Scientist: The target is a eukaryotic UBC core domain-containing protein: MTLGSSGAGSSVVVPRNFRLLEELERGEKGIGDGTVSYGMDDADDIYMRSWTGTIIGPHNTVHEGRIYQLKLFCDKDYPEKAPSVRFHSRINMTCVNHETGAVDPKKFGVLANWQRDYTMEHVLSQLKKDMSAQQNRKLVQPPEGTFF

The starting design is a 68-residue minibinder: MKKLREKMMKEAIKNLVEIEKNGIEKATVKFPDGNYERTYDELKELIMRVFDITEEEFEEELEEAKKQ

Computed backbone of the complex, before any changes:
């Protein structure tokens, strides 16, 4: 129902910058138990493209207790198109390119089937869940504190 | 601290003026898990919260953006 058919309270298309401002606020308020988080790299970049995310490795996996830093890049077509995602902290996961740290969109469901309502939180949360998946939870990991 | 994002704030308010000028449009954007439209007031409040500005400060910046 549109409240604005009389002109008052009318809805508008949410431009990219407002979507990213909502995500910025969400990240600043803190997400859930704090095991995933993200923030904008340049505090005054009007294009809000470059972001850093953090995932704390889930319990009962080889990733446990490790702090993973990732880069997310929201290009001008975001959120119609997915962000580019790259691990900075070294990790051995099936969806992560072992040479570059890039998350392969073909191997990661959130990126493979991107929907405009998905967010950076969804990306990080699902990556964390994937660390616990059978194919990843026991993979031999590079030394903690190493980077791509 | 409150002034670290001045360029982003001014750009957001400029965009809000642009949205208002172009008329009222229907659109659906899911936030966070559903299809959402946003009202002018919701976007105004978002700006005030993110940039930690008062309504008075918002209105001053709004008037400046309208002069452009």
């Amino acid at each position: 129902m549109t409240l604005g058919s009389s002109g008052a309270g009318s809805s508008v298309v949410v431009p990219r910058n407002f979507r990213l401002l909502e995500e910025l606020e969400r990240g600043e308020k803190g997400i859930g138990d704090g095991t995933v988080s993200y923030g904008m790299d340049d505090a005054d970049d009007i294009y809000m493209r470059s972001w850093t995310g953090t995932i704390i490795g889930p319990h009962n996996t080889v990733h446990e207790g490790r702090i993973y830093q990732l880069k997310l890049f929201c290009d001008k077509d975001y959120p119609e198109k997915a962000p580019s995602v790259r691990f900075h902290s070294r990790i051995n996961m099936t969806c992560v390119n072992h040479e570059t740290g890039a998350v392969d969109p073909k191997k990661f469901g959130v990126l493979a089937n991107w929907q405009r309502d998905y967010t950076m939180e969804h990306v990080l949360s699902q990556l964390k869940k994937d660390m616990s998946a059978q194919q990843n939870r026991k993979l031999v990991q590079p030394p903690e504190g190493t980077f791509f | 601290m409150k002034k670290l994002r001045e360029k982003m704030m001014k750009e957001a308010i400029k965009n809000l003026v642009e949205i208002e000028k172009n008329g009222i449009e229907k659109a659906t954007v899911k936030f966070p898990d559903g299809n959402y439209e946003r009202t002018y007031d919701e976007l105004k409040e978002l700006i005030m919260r993110v940039f930690d500005i008062t309504e008075e400060e918002f209105e001053e910046e709004l008037e400046e953006a309208k002069k452009q």

How does it sit?

Colleague: Two binder helices and two strands meet a target helix and nearby loops. Nonpolar side chains cover the target's Phe18, Leu21 and Ile46, while binder Arg5, Arg38 and Arg49 form salt bridges with target Glu28, Glu22 and Glu25, respectively. All structures and outcomes here are computed and would need experimental testing.

Scientist: The first candidate is Tyr40→Ala, in the binder's second helix, where the tyrosine has no lasting target contact. What happens?

Colleague: It ranks far lower than the start, and the binder cannot be placed reliably. The ring may support the binder's own fold.

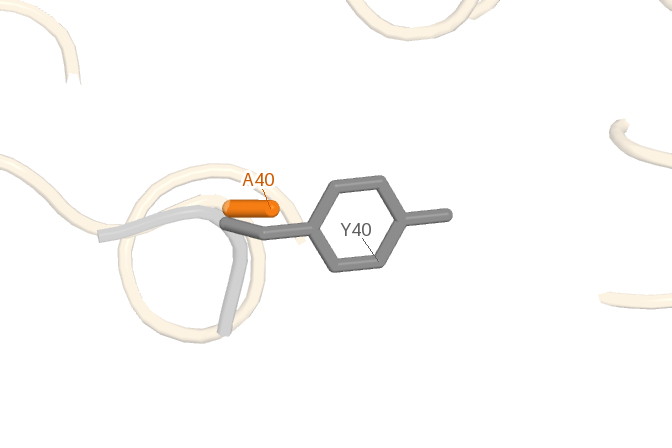
Tyr40→Ala, with no target residue near enough to draw; close-ups show old side chains gray, new ones orange and target residues blue. The close-ups each come from a single predicted structure, whose polar contacts are dashed; the description keeps to bonds found in a majority of the models.

Scientist: What about Lys7→Val with Ile19→Val, in the first helix? Lys7 rests against target Ile46, and Ile19 against target Pro15 and Phe18.

Colleague: The pair scores far below the start, with no dependable pose. Valine is shorter and favors helices poorly, so either mutation could be responsible.

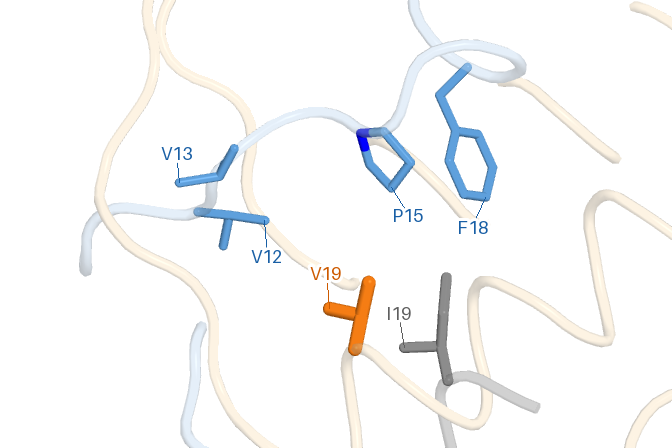
Ile19→Val with target Val12, Val13, Pro15 and Phe18.

Scientist: And Glu37→Leu, in the second strand? The glutamate only grazes target Ser11 and Val12.

Colleague: That ranks higher and becomes the running best. The binder shifts, its Phe31 leaves target Glu22, and Leu37 makes no lasting target contact. The contacts don't explain the gain.

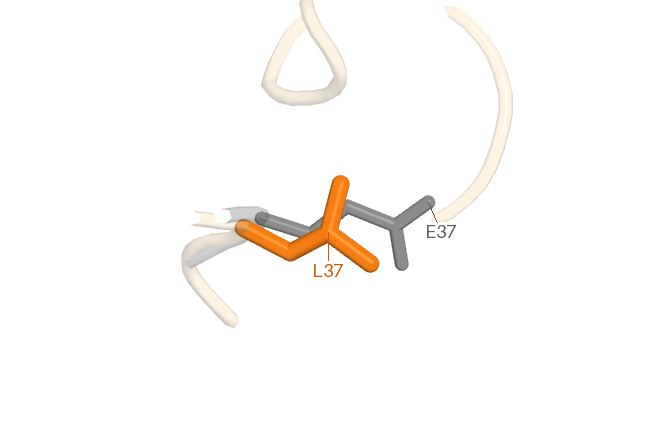
Glu37→Leu, with no target residue near enough to draw.

Scientist: Next come Leu16→Met and Leu46→Gly, one in each helix. Leu16 touches target Phe18, and Leu46 touches target Leu21 and Glu22.

Colleague: Together they are predicted to diminish binding sharply, and no trustworthy pose emerges. Glycine removes a nonpolar side chain and probably loosens the helix, though methionine may contribute.

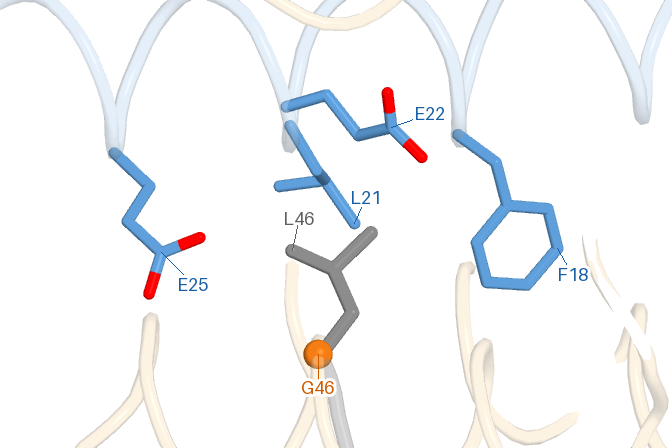
Leu46→Gly with target Phe18, Leu21, Glu22 and Glu25.

Scientist: How about Met8→Leu and Ala12→Leu, in the first helix? Met8 meets target Met40, Ile46 and Met48, while Ala12 meets target Phe18.

Colleague: This candidate scores above the running best and replaces it. In a shifted pose, Leu12 spans target Asn17, Phe18 and Leu21. Leu8 keeps target Ile46 and Met48 and adds a backbone hydrogen bond to Asp44. Fuller coverage of the nonpolar patch plausibly helps, but the credit can't be divided.

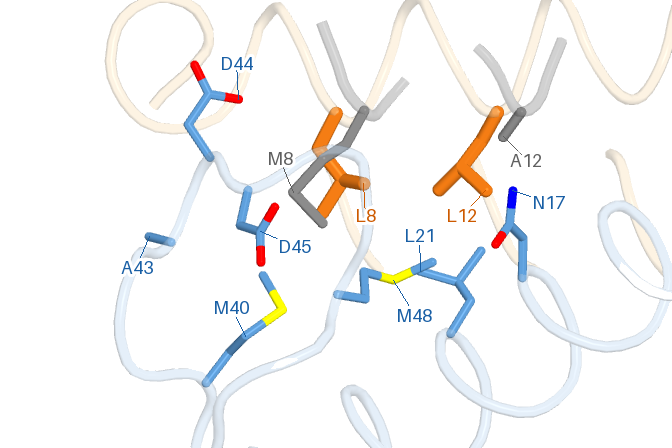
Met8→Leu and Ala12→Leu with target residues including Asn17, Leu21, Asp44 and Met48.

Scientist: Now Asn15→Asp, Lys30→Ala and Arg38→Tyr? Asn15 touches target Val14 and Phe18 and hydrogen-bonds to Asn17. On the binder's strands, Lys30 and Arg38 form salt bridges with target Asp117 and Glu22.

Colleague: It ranks much lower. The pose moves and both bridges vanish. Asp15 keeps target Asn17 and Phe18, Ala30 loses contact, and Tyr38 lies against target Val14. Making the binder more negative probably suits these acidic partners poorly.

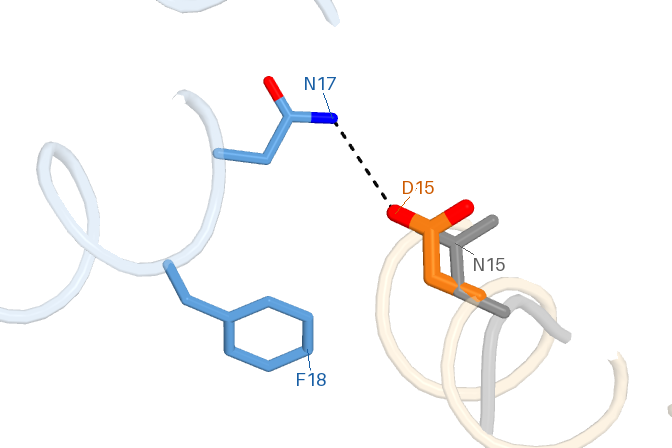
Asn15→Asp with target Asn17 and Phe18.

Scientist: What of Lys2→Met, Ala27→Val and Val29→Leu? Neither Lys2 nor Ala27 holds a target contact. Val29, in the first strand with Ala27, touches target Arg19 and Glu22.

Colleague: These are predicted to boost binding, giving a new running best. Met2 stays free, Val27 reaches target Val12 and Val14, and Leu29 adds Val14. Binder Thr28 also pairs backbones with target Val12. The larger side chains may secure that loop, offsetting the loss of binder Lys30's salt bridge.

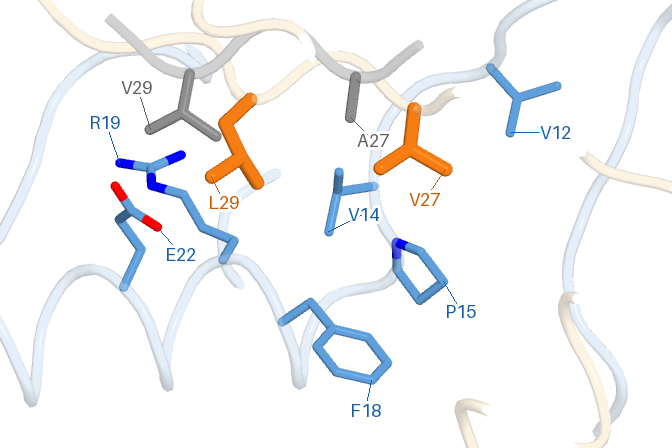
Val29→Leu and Ala27→Val with target residues including Val12, Val14, Arg19 and Glu22.

Scientist: Then Lys7→Arg, Leu8→Gln and Ile47→Phe? Lys7 has a backbone hydrogen bond to target Asp44, Leu8 covers target Met40, Ile46 and Met48, and Ile47 touches target Phe18.

Colleague: The trio scores far below the running best. Arg7 moves to target Ile46, and Phe47 stays on Phe18. Gln8 hydrogen-bonds to the target backbone but leaves both methionines, and binder Arg5 loses its salt bridge. A polar group in that greasy pocket is one plausible cause.

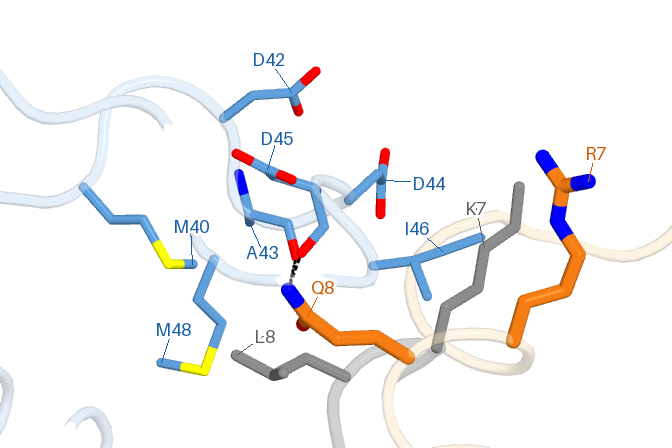
Leu8→Gln and Lys7→Arg with target residues including Met40, Asp44, Ile46 and Met48.

Scientist: And Arg38→Tyr alone, where the arginine pairs with target Glu22?

Colleague: A steep drop in binding is predicted. The binder shifts, and Tyr38 lies against target Val12 and Pro15, hydrogen-bonding to Val13's backbone. Those contacts apparently cannot replace the charge pair, so this mutation could also account for the earlier candidate containing it.

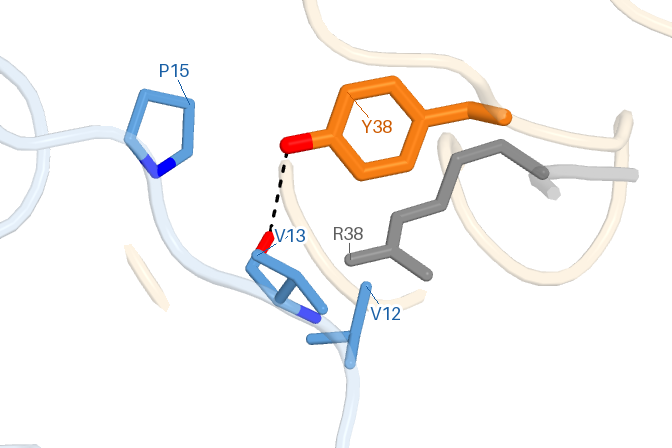
Arg38→Tyr with target Val12, Val13 and Pro15.

Scientist: What about Met1→Gly, Lys30→Ser and Phe31→Met? Met1 has no steady partner. In the first strand, Lys30 touches target Asp117, and Phe31 touches target Arg19, Glu22, Glu23, Arg26 and Thr119.

Colleague: This one ranks higher and takes over as the running best. Gly1 stays free, while Ser30 keeps target Asp117 and gains a backbone hydrogen bond to Arg19. Met31 retains target Arg19, Arg26 and Thr119. A flexible side chain may fit this polar surface better, but no mutation is isolated.

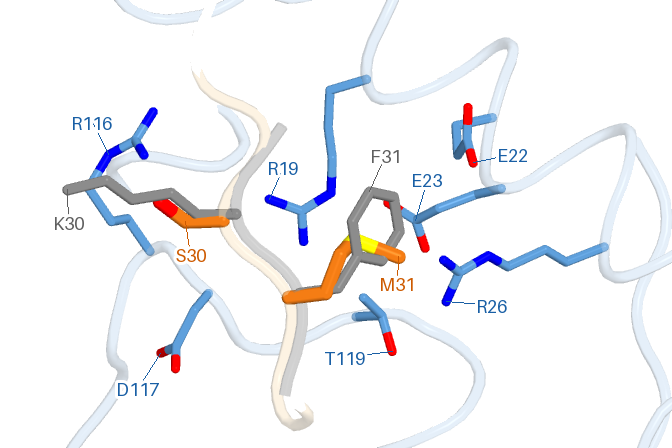
Phe31→Met and Lys30→Ser with target residues including Arg19, Arg26, Asp117 and Thr119.

Scientist: Next are Leu16→Glu, Leu29→Ile and Leu46→Ile. Leu16 touches target Phe18, Leu29 meets target Val14, Arg19 and Glu22, and Leu46 meets target Leu21, Glu22 and Glu25. How do they fare?

Colleague: They score far below the running best, leaving the pose uncertain. A charge beside target Phe18 is a likely problem, though isoleucine's different branching could also spoil the fit.

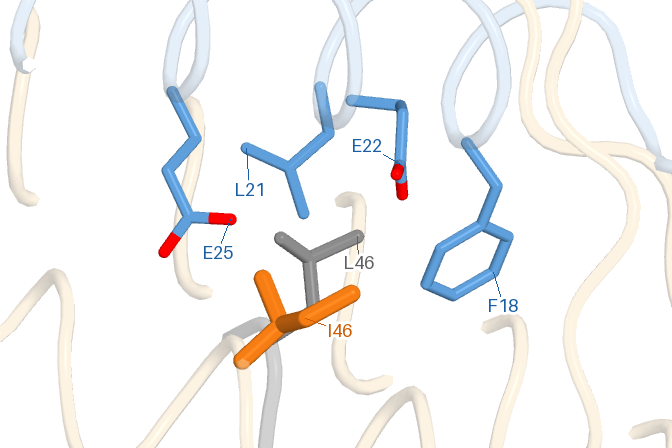
Leu46→Ile with target Phe18, Leu21, Glu22 and Glu25.

Scientist: And Glu11→Lys, Pro32→Ala and Val50→Tyr? Glu11 leans on target Ile46, the loop residue Pro32 on target Asp117, Thr119 and His122, and Val50 on target Leu21 and Glu25.

Colleague: That set ranks much lower. Lys11 only brushes the target, and Ala32 keeps just a backbone bond to target Asp117. Tyr50 hydrogen-bonds to target Glu28, while binder Arg5 loses its bridge there, so the tyrosine may displace a more useful partner.

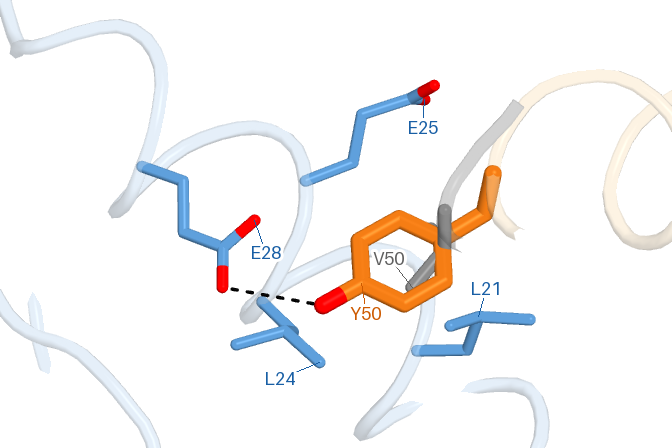
Val50→Tyr with target Leu21, Leu24, Glu25 and Glu28.

Scientist: How about Ile19→Ala with Tyr36→His? Ile19 covers target Pro15 and Phe18, and Tyr36, in the second strand, skims target Arg26.

Colleague: They are predicted to diminish binding greatly. His36 hydrogen-bonds to target Glu22, but Ala19 merely grazes target Val14, and binder Thr28 loses its backbone pairing. As with valine, a smaller residue at 19 may leave a gap, though neither appears alone.

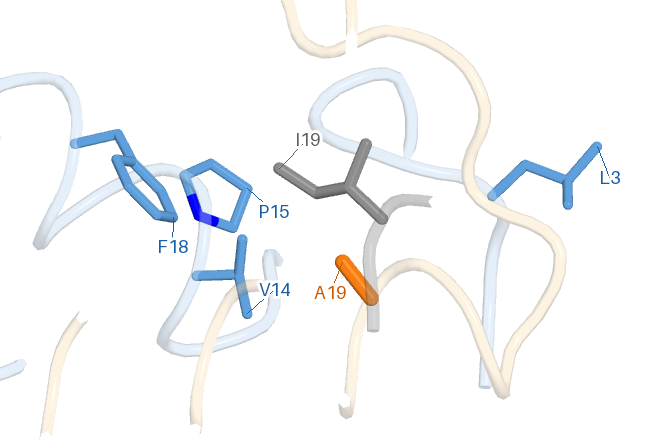
Ile19→Ala with target Leu3, Val14, Pro15 and Phe18.

Scientist: What do Glu11→Gly, Lys26→Arg and Ser30→Arg do? Glu11 touches target Ile46, and Lys26 brushes target Ser11 and Val12. Ser30 contacts target Asp117 and has its backbone bond to Arg19.

Colleague: The candidate scores far below the running best, with no reliable placement. Glycine may weaken the first helix, or Arg30 may be repelled by nearby target arginines, although lysine was tolerated there.

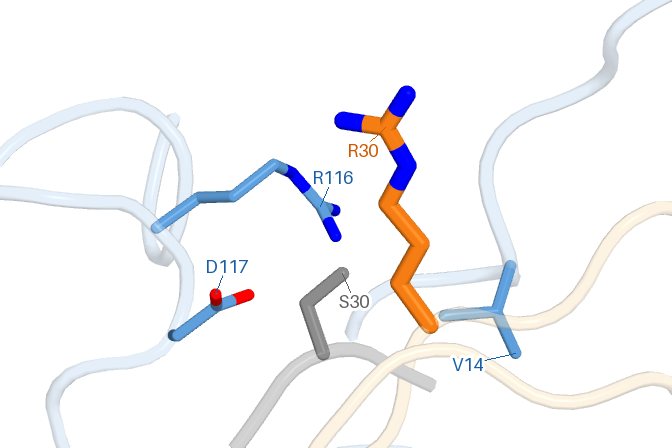
Ser30→Arg with target Val14, Arg116 and Asp117.

Scientist: And Leu12→Asp, where the leucine spans target Asn17, Phe18 and Leu21?

Colleague: It ranks far lower. Asp12 hydrogen-bonds to target Asn17 and still touches Leu21, but leaves Phe18. One hydrogen bond probably cannot repay putting a charge against a nonpolar patch.

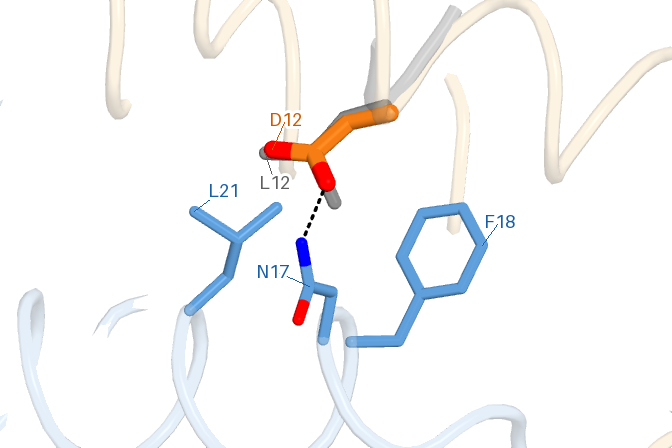
Leu12→Asp with target Asn17, Phe18 and Leu21.

Scientist: What about Asn15→Ser and Leu16→Gly? Both old residues touch target Phe18 from the first helix.

Colleague: Predicted binding is greatly diminished. The pose shifts, Ser15 just brushes target Pro15, and Gly16 loses contact. Binder Arg5 also loses its salt bridge. Uncovering target Phe18 and loosening the helix could both contribute.

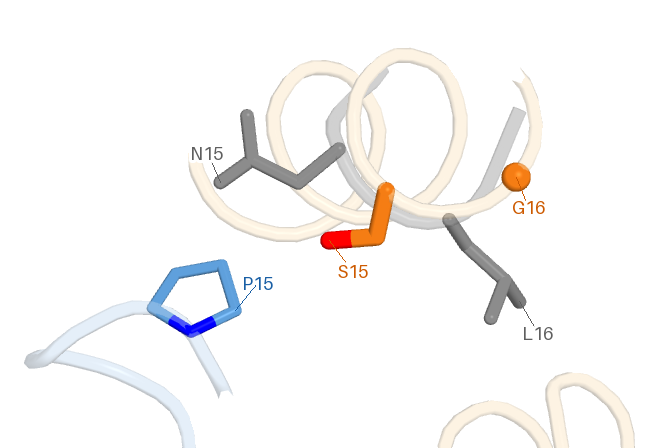
Asn15→Ser and Leu16→Gly with target Pro15.

Scientist: Which design comes out best overall?

Colleague: The one carrying Met1→Gly, Lys2→Met, Met8→Leu, Ala12→Leu, Ala27→Val, Val29→Leu, Lys30→Ser, Phe31→Met and Glu37→Leu. It ranks far higher than the start, with a confidently predicted interface: GMKLREKLMKELIKNLVEIEKNGIEKVTLSMPDGNYLRTYDELKELIMRVFDITEEEFEEELEEAKKQ

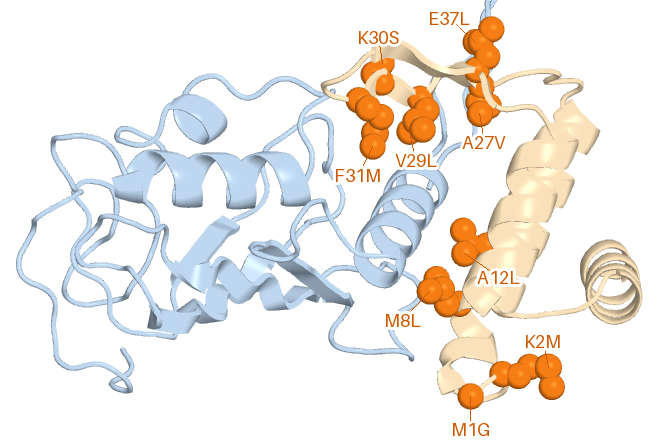
The final complex, with the target pale blue, the binder pale orange and side chains that differ from the start as orange spheres.

Scientist: So what does this target want from a binder?

Colleague: The predictions favor nonpolar coverage of target Phe18 and Leu21, supplied by binder Leu12, Leu16, Ile19, Leu43, Leu46, Ile47, Val50 and Phe51. Binder Leu8 fills the pocket formed by target Met40, Ile46 and Met48.

Along the binder's first strand, they favor Val27 and Leu29 against target Val14, with Thr28 pairing backbones with that loop. Binder Ser30, Met31 and Pro32 cover the surface around target Arg19 and Asp117. Arginines at binder positions 5, 38 and 49 match the target helix's glutamates.

The clearest things to avoid, from single mutations, are aspartate at binder position 12, trading Arg38 for tyrosine, and trimming Tyr40 to alanine, even though it makes no steady target contact. Grouped mutations argue more tentatively against glycine in the helices, polar residues at 8 or 16, and smaller side chains at 19.